Mutating a nanobody against acyl carrier protein

The nanobody covers a patch of acyl carrier protein where an acidic loop runs between helices that present an arginine and several hydrophobic side chains. Every structure and binding effect described here is computed by a prediction model rather than measured.

Target sequence: MNHEDARKAAQAAIRQVAPEVEPEDLEGSARLRQDLELDSLDFLRLVETIARSTGVEIPERDYPAVATVRGLITYLADHG

Starting nanobody: QVQLVESGGGMVQPGGSLRLSCAASGFTLSSYTMHWVRRAPGKGPEWVSTISRRGGSIYYADSVKGRFTISRDNAKNTLYLQMNSLKPEDTALYYCAKEGDNEYFTGYGDFYWGQGTQVTVSS

Structure prediction before any mutation:
Amino acid sequence: MNHEDARKAAQAAIRQVAPEVEPEDLEGSARLRQDLELDSLDFLRLVETIARSTGVEIPERDYPAVATVRGLITYLADHG
Amino acid sequence: QVQLVESGGGMVQPGGSLRLSCAASGFTLSSYTMHWVRRAPGKGPEWVSTISRRGGSIYYADSVKGRFTISRDNAKNTLYLQMNSLKPEDTALYYCAKEGDNEYFTGYGDFYWGQGTQVTVSS
Repeated sequence: MNHEDARKAAQAAIRQVAPEVEPEDLEGSARLRQDLELDSLDFLRLVETIARSTGVEIPERDYPAVATVRGLITYLADHG
Repeated sequence: QVQLVESGGGMVQPGGSLRLSCAASGFTLSSYTMHWVRRAPGKGPEWVSTISRRGGSIYYADSVKGRFTISRDNAKNTLYLQMNSLKPEDTALYYCAKEGDNEYFTGYGDFYWGQGTQVTVSS
């Protein structure tokens, strides 16, 4: 999918898992664990939400690539 | 350094109850998300329950929902798992796990683990 659609999908999935996250906190450099304070269960729910909404599955071996909002957007753009 | 010591395991009959404890040292338990994970004979790890830091959110695997209760006592720096209505399928080595702090998520790979406590449910 294109980058704009990937961005929308990533940000929507993050807000669904962590509705308290403010839009300004979703800048590309934001780290999912350290800055958005997601834990491993939140992250699993994020991966499942993305699979449901976009059909893109993120296998465990690719988790290093999706540590930030930008990383997640790039991953969806490349695989969607 | 980070240490987690599980206790309270044992042998029980189906329908029985056990309460597992996890004494934490080297970190403040309330500052981290904590998990219970179990390993049945010949199987890989299976997530059981999570309590988010500060106790805000609690989650269970479908297989234990309604039967198990996770809790923590921050003053004692201790995590608990109350297990009721135990089934033979619950037989496993039960681990307490501290959420990792790696830059990226690695599933179970960046958790800090205890030695585990054995739970055996057998008639």

Numbering is sequential along each chain and follows no antibody scheme. Initially, the binder's CDR3 loop covers target Arg33, Leu38 to Ser40, Phe43, Tyr63 and Pro64. CDR1 meets target Asp39, while CDR2 reaches target Glu37 and, together with framework Trp47, rests against target Leu41. Each mutant is made from and compared with the template, meaning the best design so far.

1. Binder Tyr104, a CDR3 residue lying against target Tyr63 and Pro64, goes to Asp. The prediction is that this may make the binder less potent than the template. The model cannot place the mutant reliably, but a small carboxylate is probably a poor substitute for a ring on this nonpolar surface.

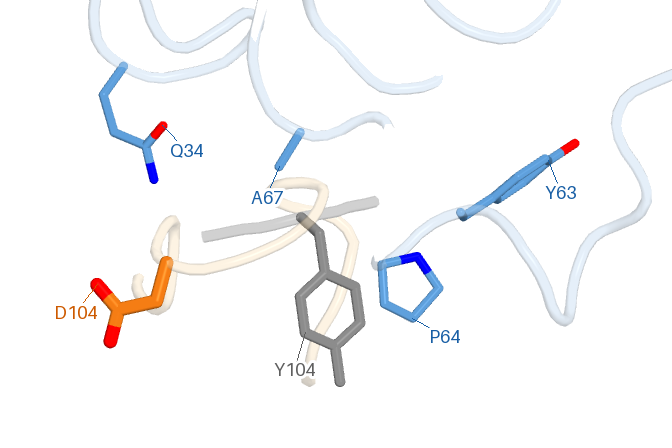
Tyr104 to Asp laid onto the template's pose, with the old side chain gray, the new one orange, and target Gln34, Tyr63, Pro64 and Ala67 blue. The close-ups each come from a single predicted structure, whose polar contacts are dashed; only those that persist from model to model count as bonds in the text.

2. Binder Asp110 in CDR3, which forms a salt bridge with target Arg33, goes to Glu. As modelled, this mutant may well bind less tightly than the template. No dependable pose emerges. Since the charge is unchanged, the salt bridge may depend on the shorter reach of Asp.

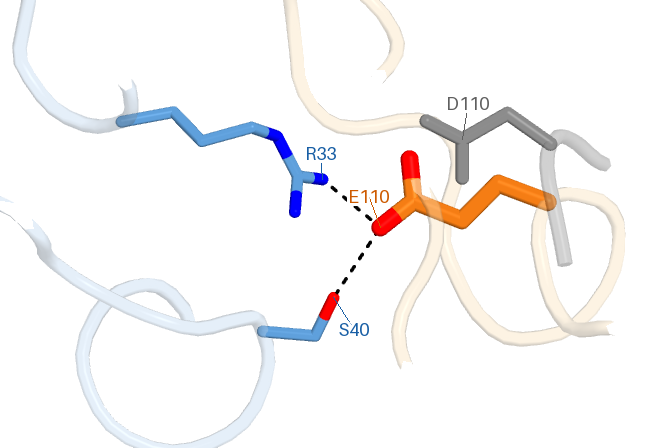
Asp110 to Glu, with target Arg33 and Ser40.

3. Binder Gly55 goes to Arg and Gly107 to Pro. The former, in CDR2, has no stable target contact, and the latter, in CDR3, only grazes target Glu60. The computed result is a gain in affinity, and this becomes the template. Pro107 rests on target Glu60 and Tyr63, while Arg55 finds no lasting partner. Proline may add surface and stiffen the loop, though this mutant cannot separate the two mutations.

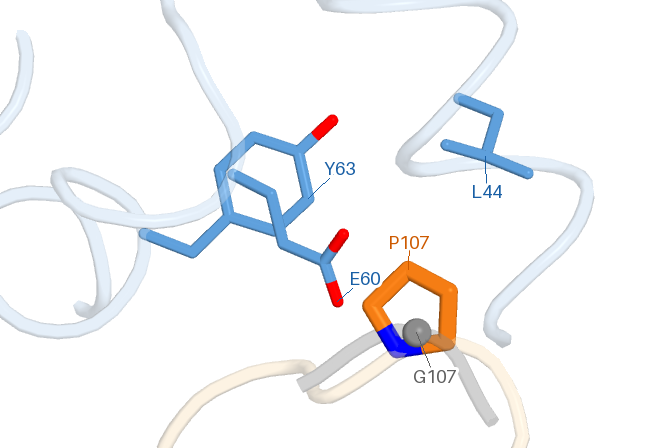
Gly107 to Pro, with target Leu44, Glu60 and Tyr63.

4. Binder Thr106, a CDR3 residue without a persistent target contact, goes to Ser. Bottom line: poorer predicted binding. Ser106 also stays off the target, and binder Arg55 picks up a salt bridge to target Glu20, so the contacts do not explain the loss.

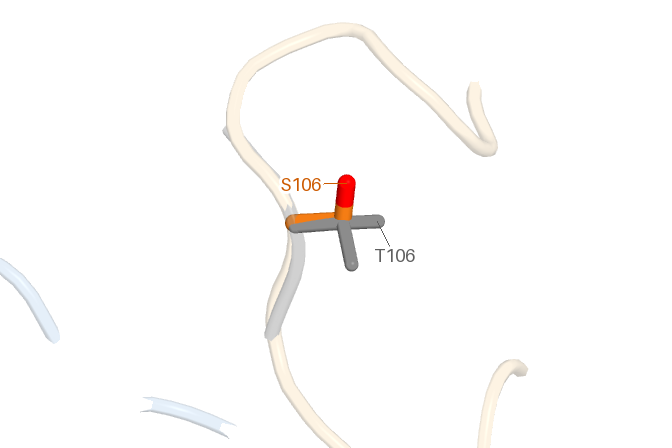
Thr106 to Ser, with no target residue near enough to draw.

5. Binder Arg54 in CDR2 goes to Trp. In the current template, the arginine lies against target Glu20, forms salt bridges with Glu20 and Asp42, and hydrogen bonds to the Glu37 backbone. The model suggests the mutation may leave the binder less potent. Trp54 merely leans on target Glu37, and binder Arg55 takes over the salt bridges. Apparently a neighbouring charge cannot replace everything Arg54 does.

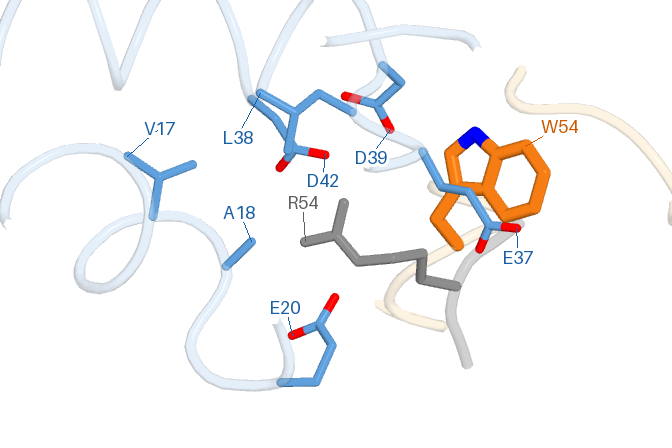
Arg54 to Trp, with target residues including Glu20, Glu37 and Asp42.

6. In the binder's CDR2, Thr50 goes to Arg and Arg53 to Gly. Thr50 touches target Leu41, and Arg53 lies along target Glu37 in a salt bridge. The double mutant is expected to bind far less tightly than the template. It has no trustworthy pose. Crowding a leucine with a long charged side chain and deleting an ion pair could each be responsible.

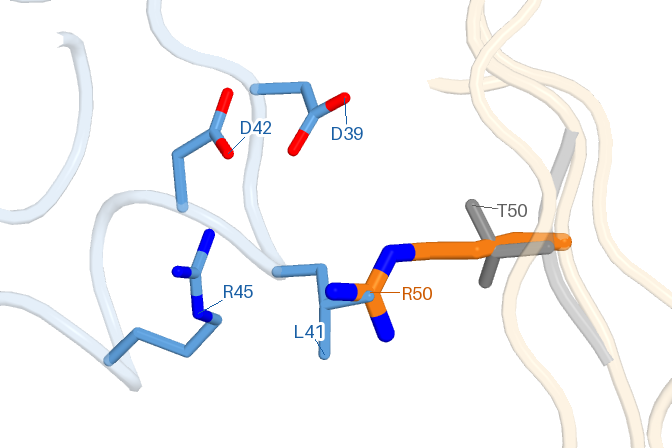
Thr50 to Arg laid onto the template's pose, with target Asp39, Leu41, Asp42 and Arg45.

7. Binder Arg54, the partner of target Glu20, Asp42 and the Glu37 backbone, goes to Tyr. Modelled against the target, it shows a large loss in affinity. Its placement is uncertain, but as with Trp, an uncharged ring seems ill suited to this cluster of carboxylates.

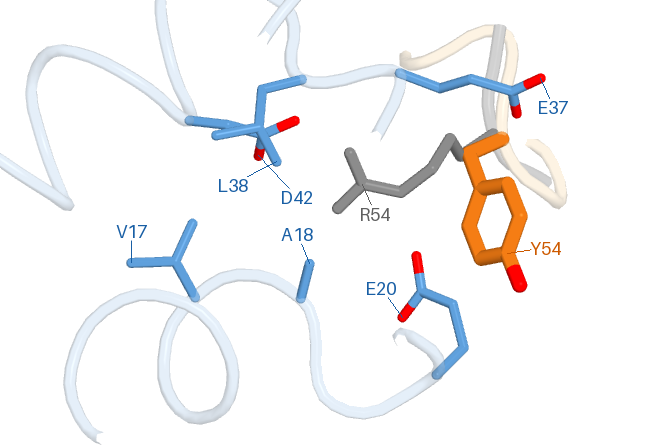
Arg54 to Tyr, with target residues including Glu20, Glu37 and Asp42.

8. Binder Thr33 in CDR1, which sits against target Asp39 and hydrogen bonds to it, goes to His. The upshot is much poorer predicted binding. The model settles on no clear complex. Histidine can donate hydrogen bonds too, but its ring is probably too bulky to do so from where the threonine hydroxyl sits.

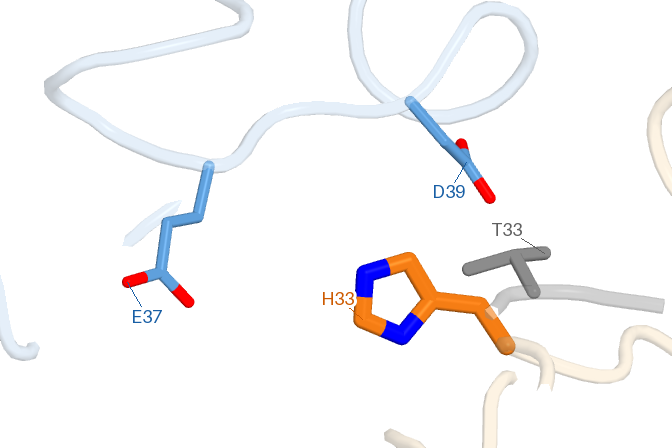
Thr33 to His, with target Glu37 and Asp39.

9. Binder Tyr108 in CDR3, which makes no consistent target contact, goes to Phe. By prediction, this may render the binder more potent, and it is carried forward. Phe108 stays off the target too, but binder Arg55 gains a salt bridge to target Glu20, binder Glu103 gains a backbone hydrogen bond to target Gln34, and binder Pro107 trades target Glu60 for Leu44. Removing the hydroxyl may act indirectly, by letting the loop settle differently.

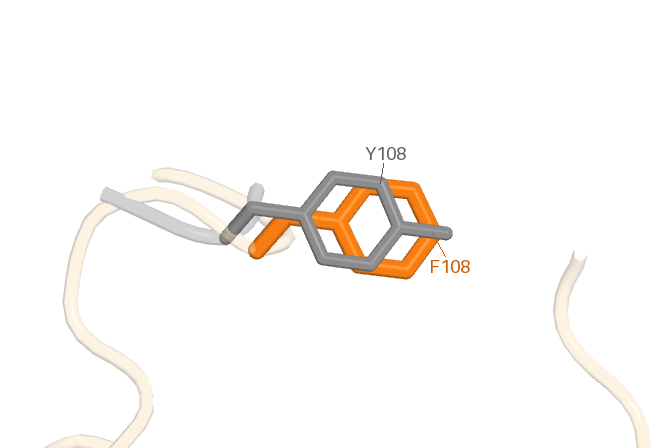
Tyr108 to Phe, with no target residue within drawing range.

10. Binder Ser52 goes to Lys and Phe105 to Arg. Ser52 in CDR2 hydrogen bonds to target Asp39, and Phe105 in CDR3 nestles among target Leu32, Arg33, Leu38, Asp39, Ser40 and Phe43. Together, the mutations are predicted to leave binding far weaker than the template's. No reliable pose is found. Burying a charge beside target Arg33 is a plausible cause, but replacing the small serine may also matter.

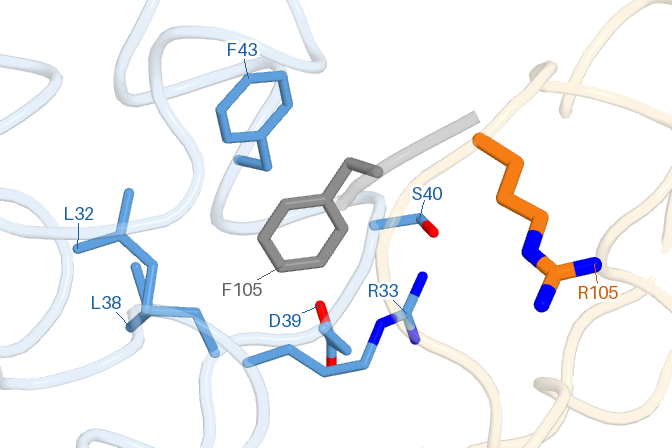
Phe105 to Arg laid onto the template's pose, with target residues including Leu32, Arg33, Leu38 and Phe43.

11. Binder Gly109 in CDR3, with no regular target partner, goes to Glu. Computed against the target, this gives a gain in affinity, and the mutant becomes the template. Glu109 makes no lasting contact either, and the salt bridge from binder Arg55 to target Glu20 disappears. The contacts leave this gain unexplained.

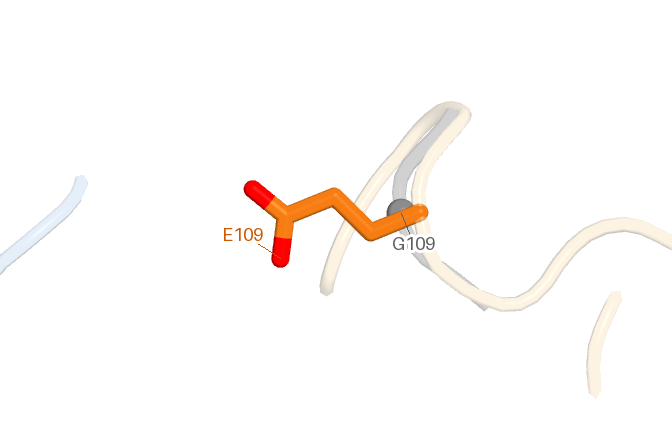
Gly109 to Glu, with no target residue close enough to show.

12. Binder Thr106, still without a stable target contact, goes to Ser on this newer template. Bottom line: predicted binding is essentially unaffected, and the template keeps Thr. Ser106 brushes target Arg33, and binder Tyr59 now touches target Arg45. The contrast with mutant 4 suggests that a mutation's effect depends on the surrounding loop.

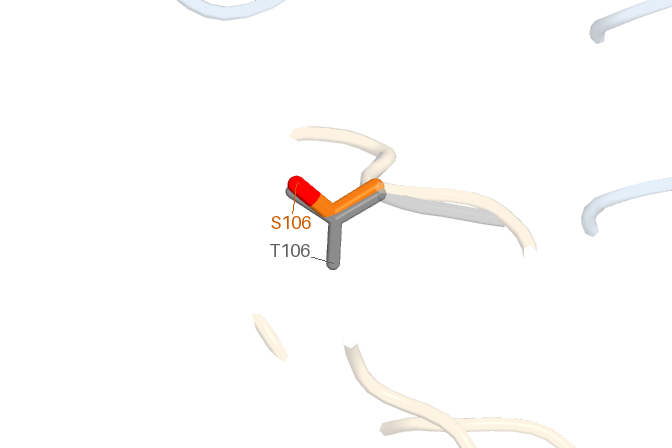
Thr106 to Ser, with no target residue near enough to appear.

13. Binder Phe105, in its pocket lined by target Leu32, Arg33, Leu38 to Ser40 and Phe43, goes to Val. The model indicates that this may make the binder far less potent. It yields no convincing pose. Valine is hydrophobic but much smaller, so the pocket probably needs the ring's size and shape as well.

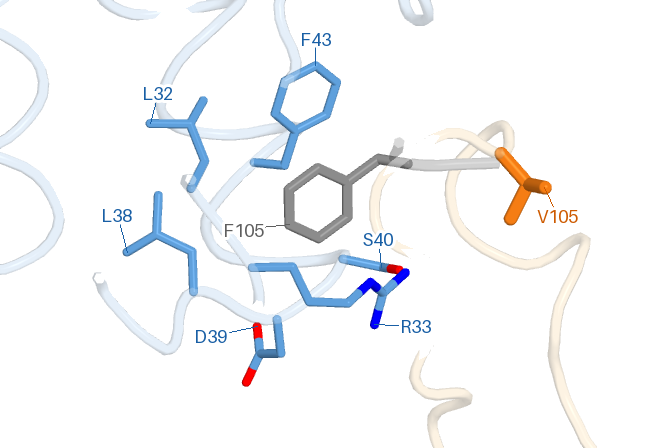
Phe105 to Val laid onto the template's pose, with target residues including Leu32, Leu38 and Phe43.

14. Binder Thr106 goes to Ser and Pro107 back to Gly. Thr106 has no steady partner, whereas Pro107 sits against target Ser40, Leu44 and Tyr63. As modelled, this mutant may well bind far less tightly than the template. Both new residues only skim target Glu60. Because Ser106 alone is about neutral on this template, the loss points to the proline, presumably its packing and rigidity.

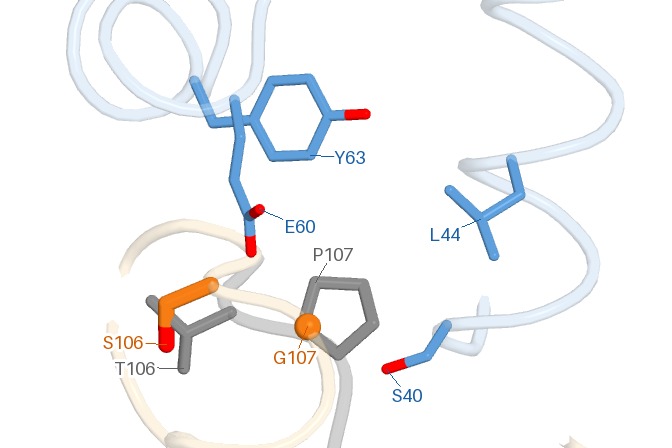
Pro107 to Gly and Thr106 to Ser, with target Ser40, Leu44, Glu60 and Tyr63.

15. Binder Asp110, salt bridged to target Arg33, goes to Thr. The computed result is a large loss in affinity. Thr110 holds no target contact, and binder Pro107 comes away from target Ser40, Leu44 and Tyr63, although binder Asn102 gains a backbone hydrogen bond to target Gln34. The salt bridge may therefore help position the wider loop.

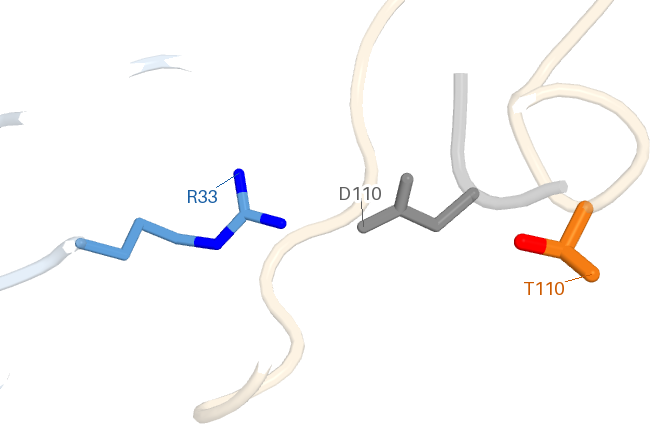
Asp110 to Thr, with target Arg33.

16. Binder Thr33, hydrogen bonded to and resting on target Asp39, goes to Met. In short, predicted binding is much poorer. The pose is unresolved. Methionine is longer and has no hydroxyl, so together with the His result this suggests a tight site suited to a small hydrogen bond donor.

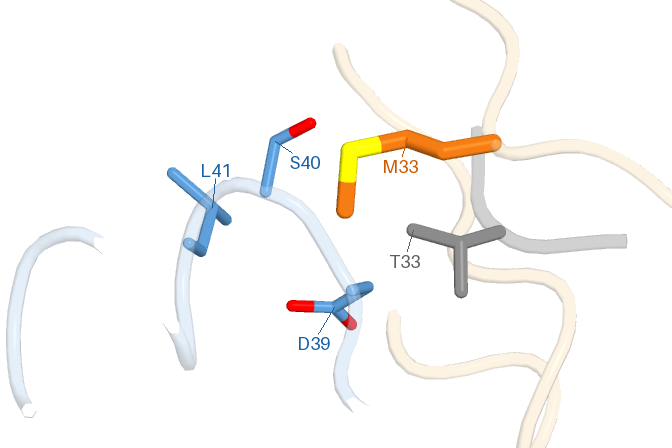
Thr33 to Met, with target Asp39, Ser40 and Leu41.

17. In the binder's CDR3, Glu99 goes to Asn and Pro107 to Tyr. Glu99 forms a salt bridge with target Arg33, touches Asp39 and Ser40, and hydrogen bonds to the Ser40 side chain and backbone. Pro107 contacts target Ser40, Leu44 and Tyr63. The pair is predicted to render the binder far less potent. No credible pose results. Asn lacks the charge and reach of Glu, and Tyr may crowd the proline's site, but the blame cannot be divided.

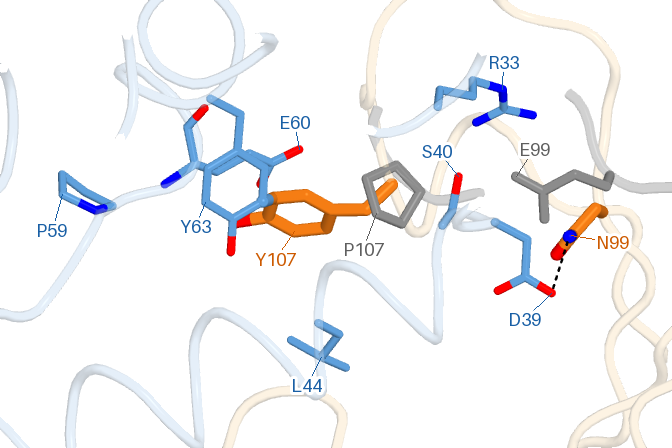
Glu99 to Asn and Pro107 to Tyr, with target residues including Arg33, Ser40, Leu44 and Tyr63.

The best design overall is mutant 11, which carries Gly55 to Arg, Gly107 to Pro, Tyr108 to Phe and Gly109 to Glu. It is predicted to bind far better than the starting nanobody, and its interface is modelled with confidence.

Final nanobody: QVQLVESGGGMVQPGGSLRLSCAASGFTLSSYTMHWVRRAPGKGPEWVSTISRRRGSIYYADSVKGRFTISRDNAKNTLYLQMNSLKPEDTALYYCAKEGDNEYFTPFEDFYWGQGTQVTVSS

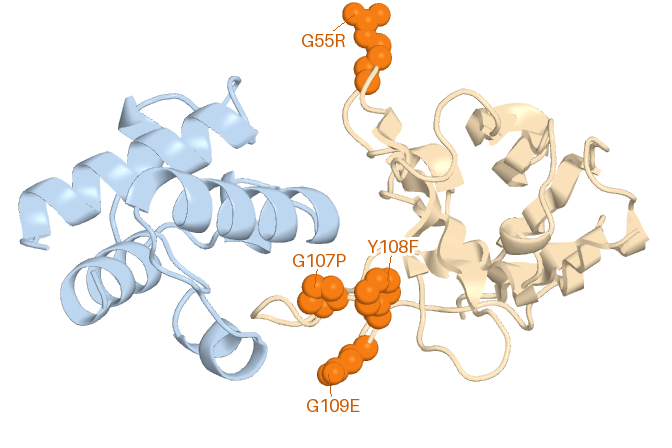
The final complex, with the target pale blue, the binder pale orange, and side chains that differ from the start as orange spheres.

So what does this target want? The predictions favor a CDR3 that surrounds target Arg33, using the carboxylates of binder Glu99 and Asp110 and the backbones of Gly100 and Asn102. They also favor rings on the nonpolar surfaces: binder Phe105 among target Leu32, Leu38 and Phe43, binder Tyr104 on target Tyr63 and Pro64, and binder Pro107 against target Leu44 and Tyr63.

Along the acidic stretch, the modelled preference is for a small hydroxyl, binder Thr33, at target Asp39, and a positive charge, binder Arg54, at target Glu20 and Asp42. Binder Arg53 pairs with target Glu37, and binder Trp47, Thr50 and Tyr59 cover target Leu41, though none of these, nor Glu99, is tested alone. Binder Phe108 and Glu109 are favored without steady contacts, so positions beside the interface deserve attention too.

The predictions argue against bulk at binder position 33, aromatics at 54, Asp at 104, a smaller residue or probably a charge at 105, and glycine at 107. At binder position 110 they favor keeping Asp, even over the similarly charged Glu.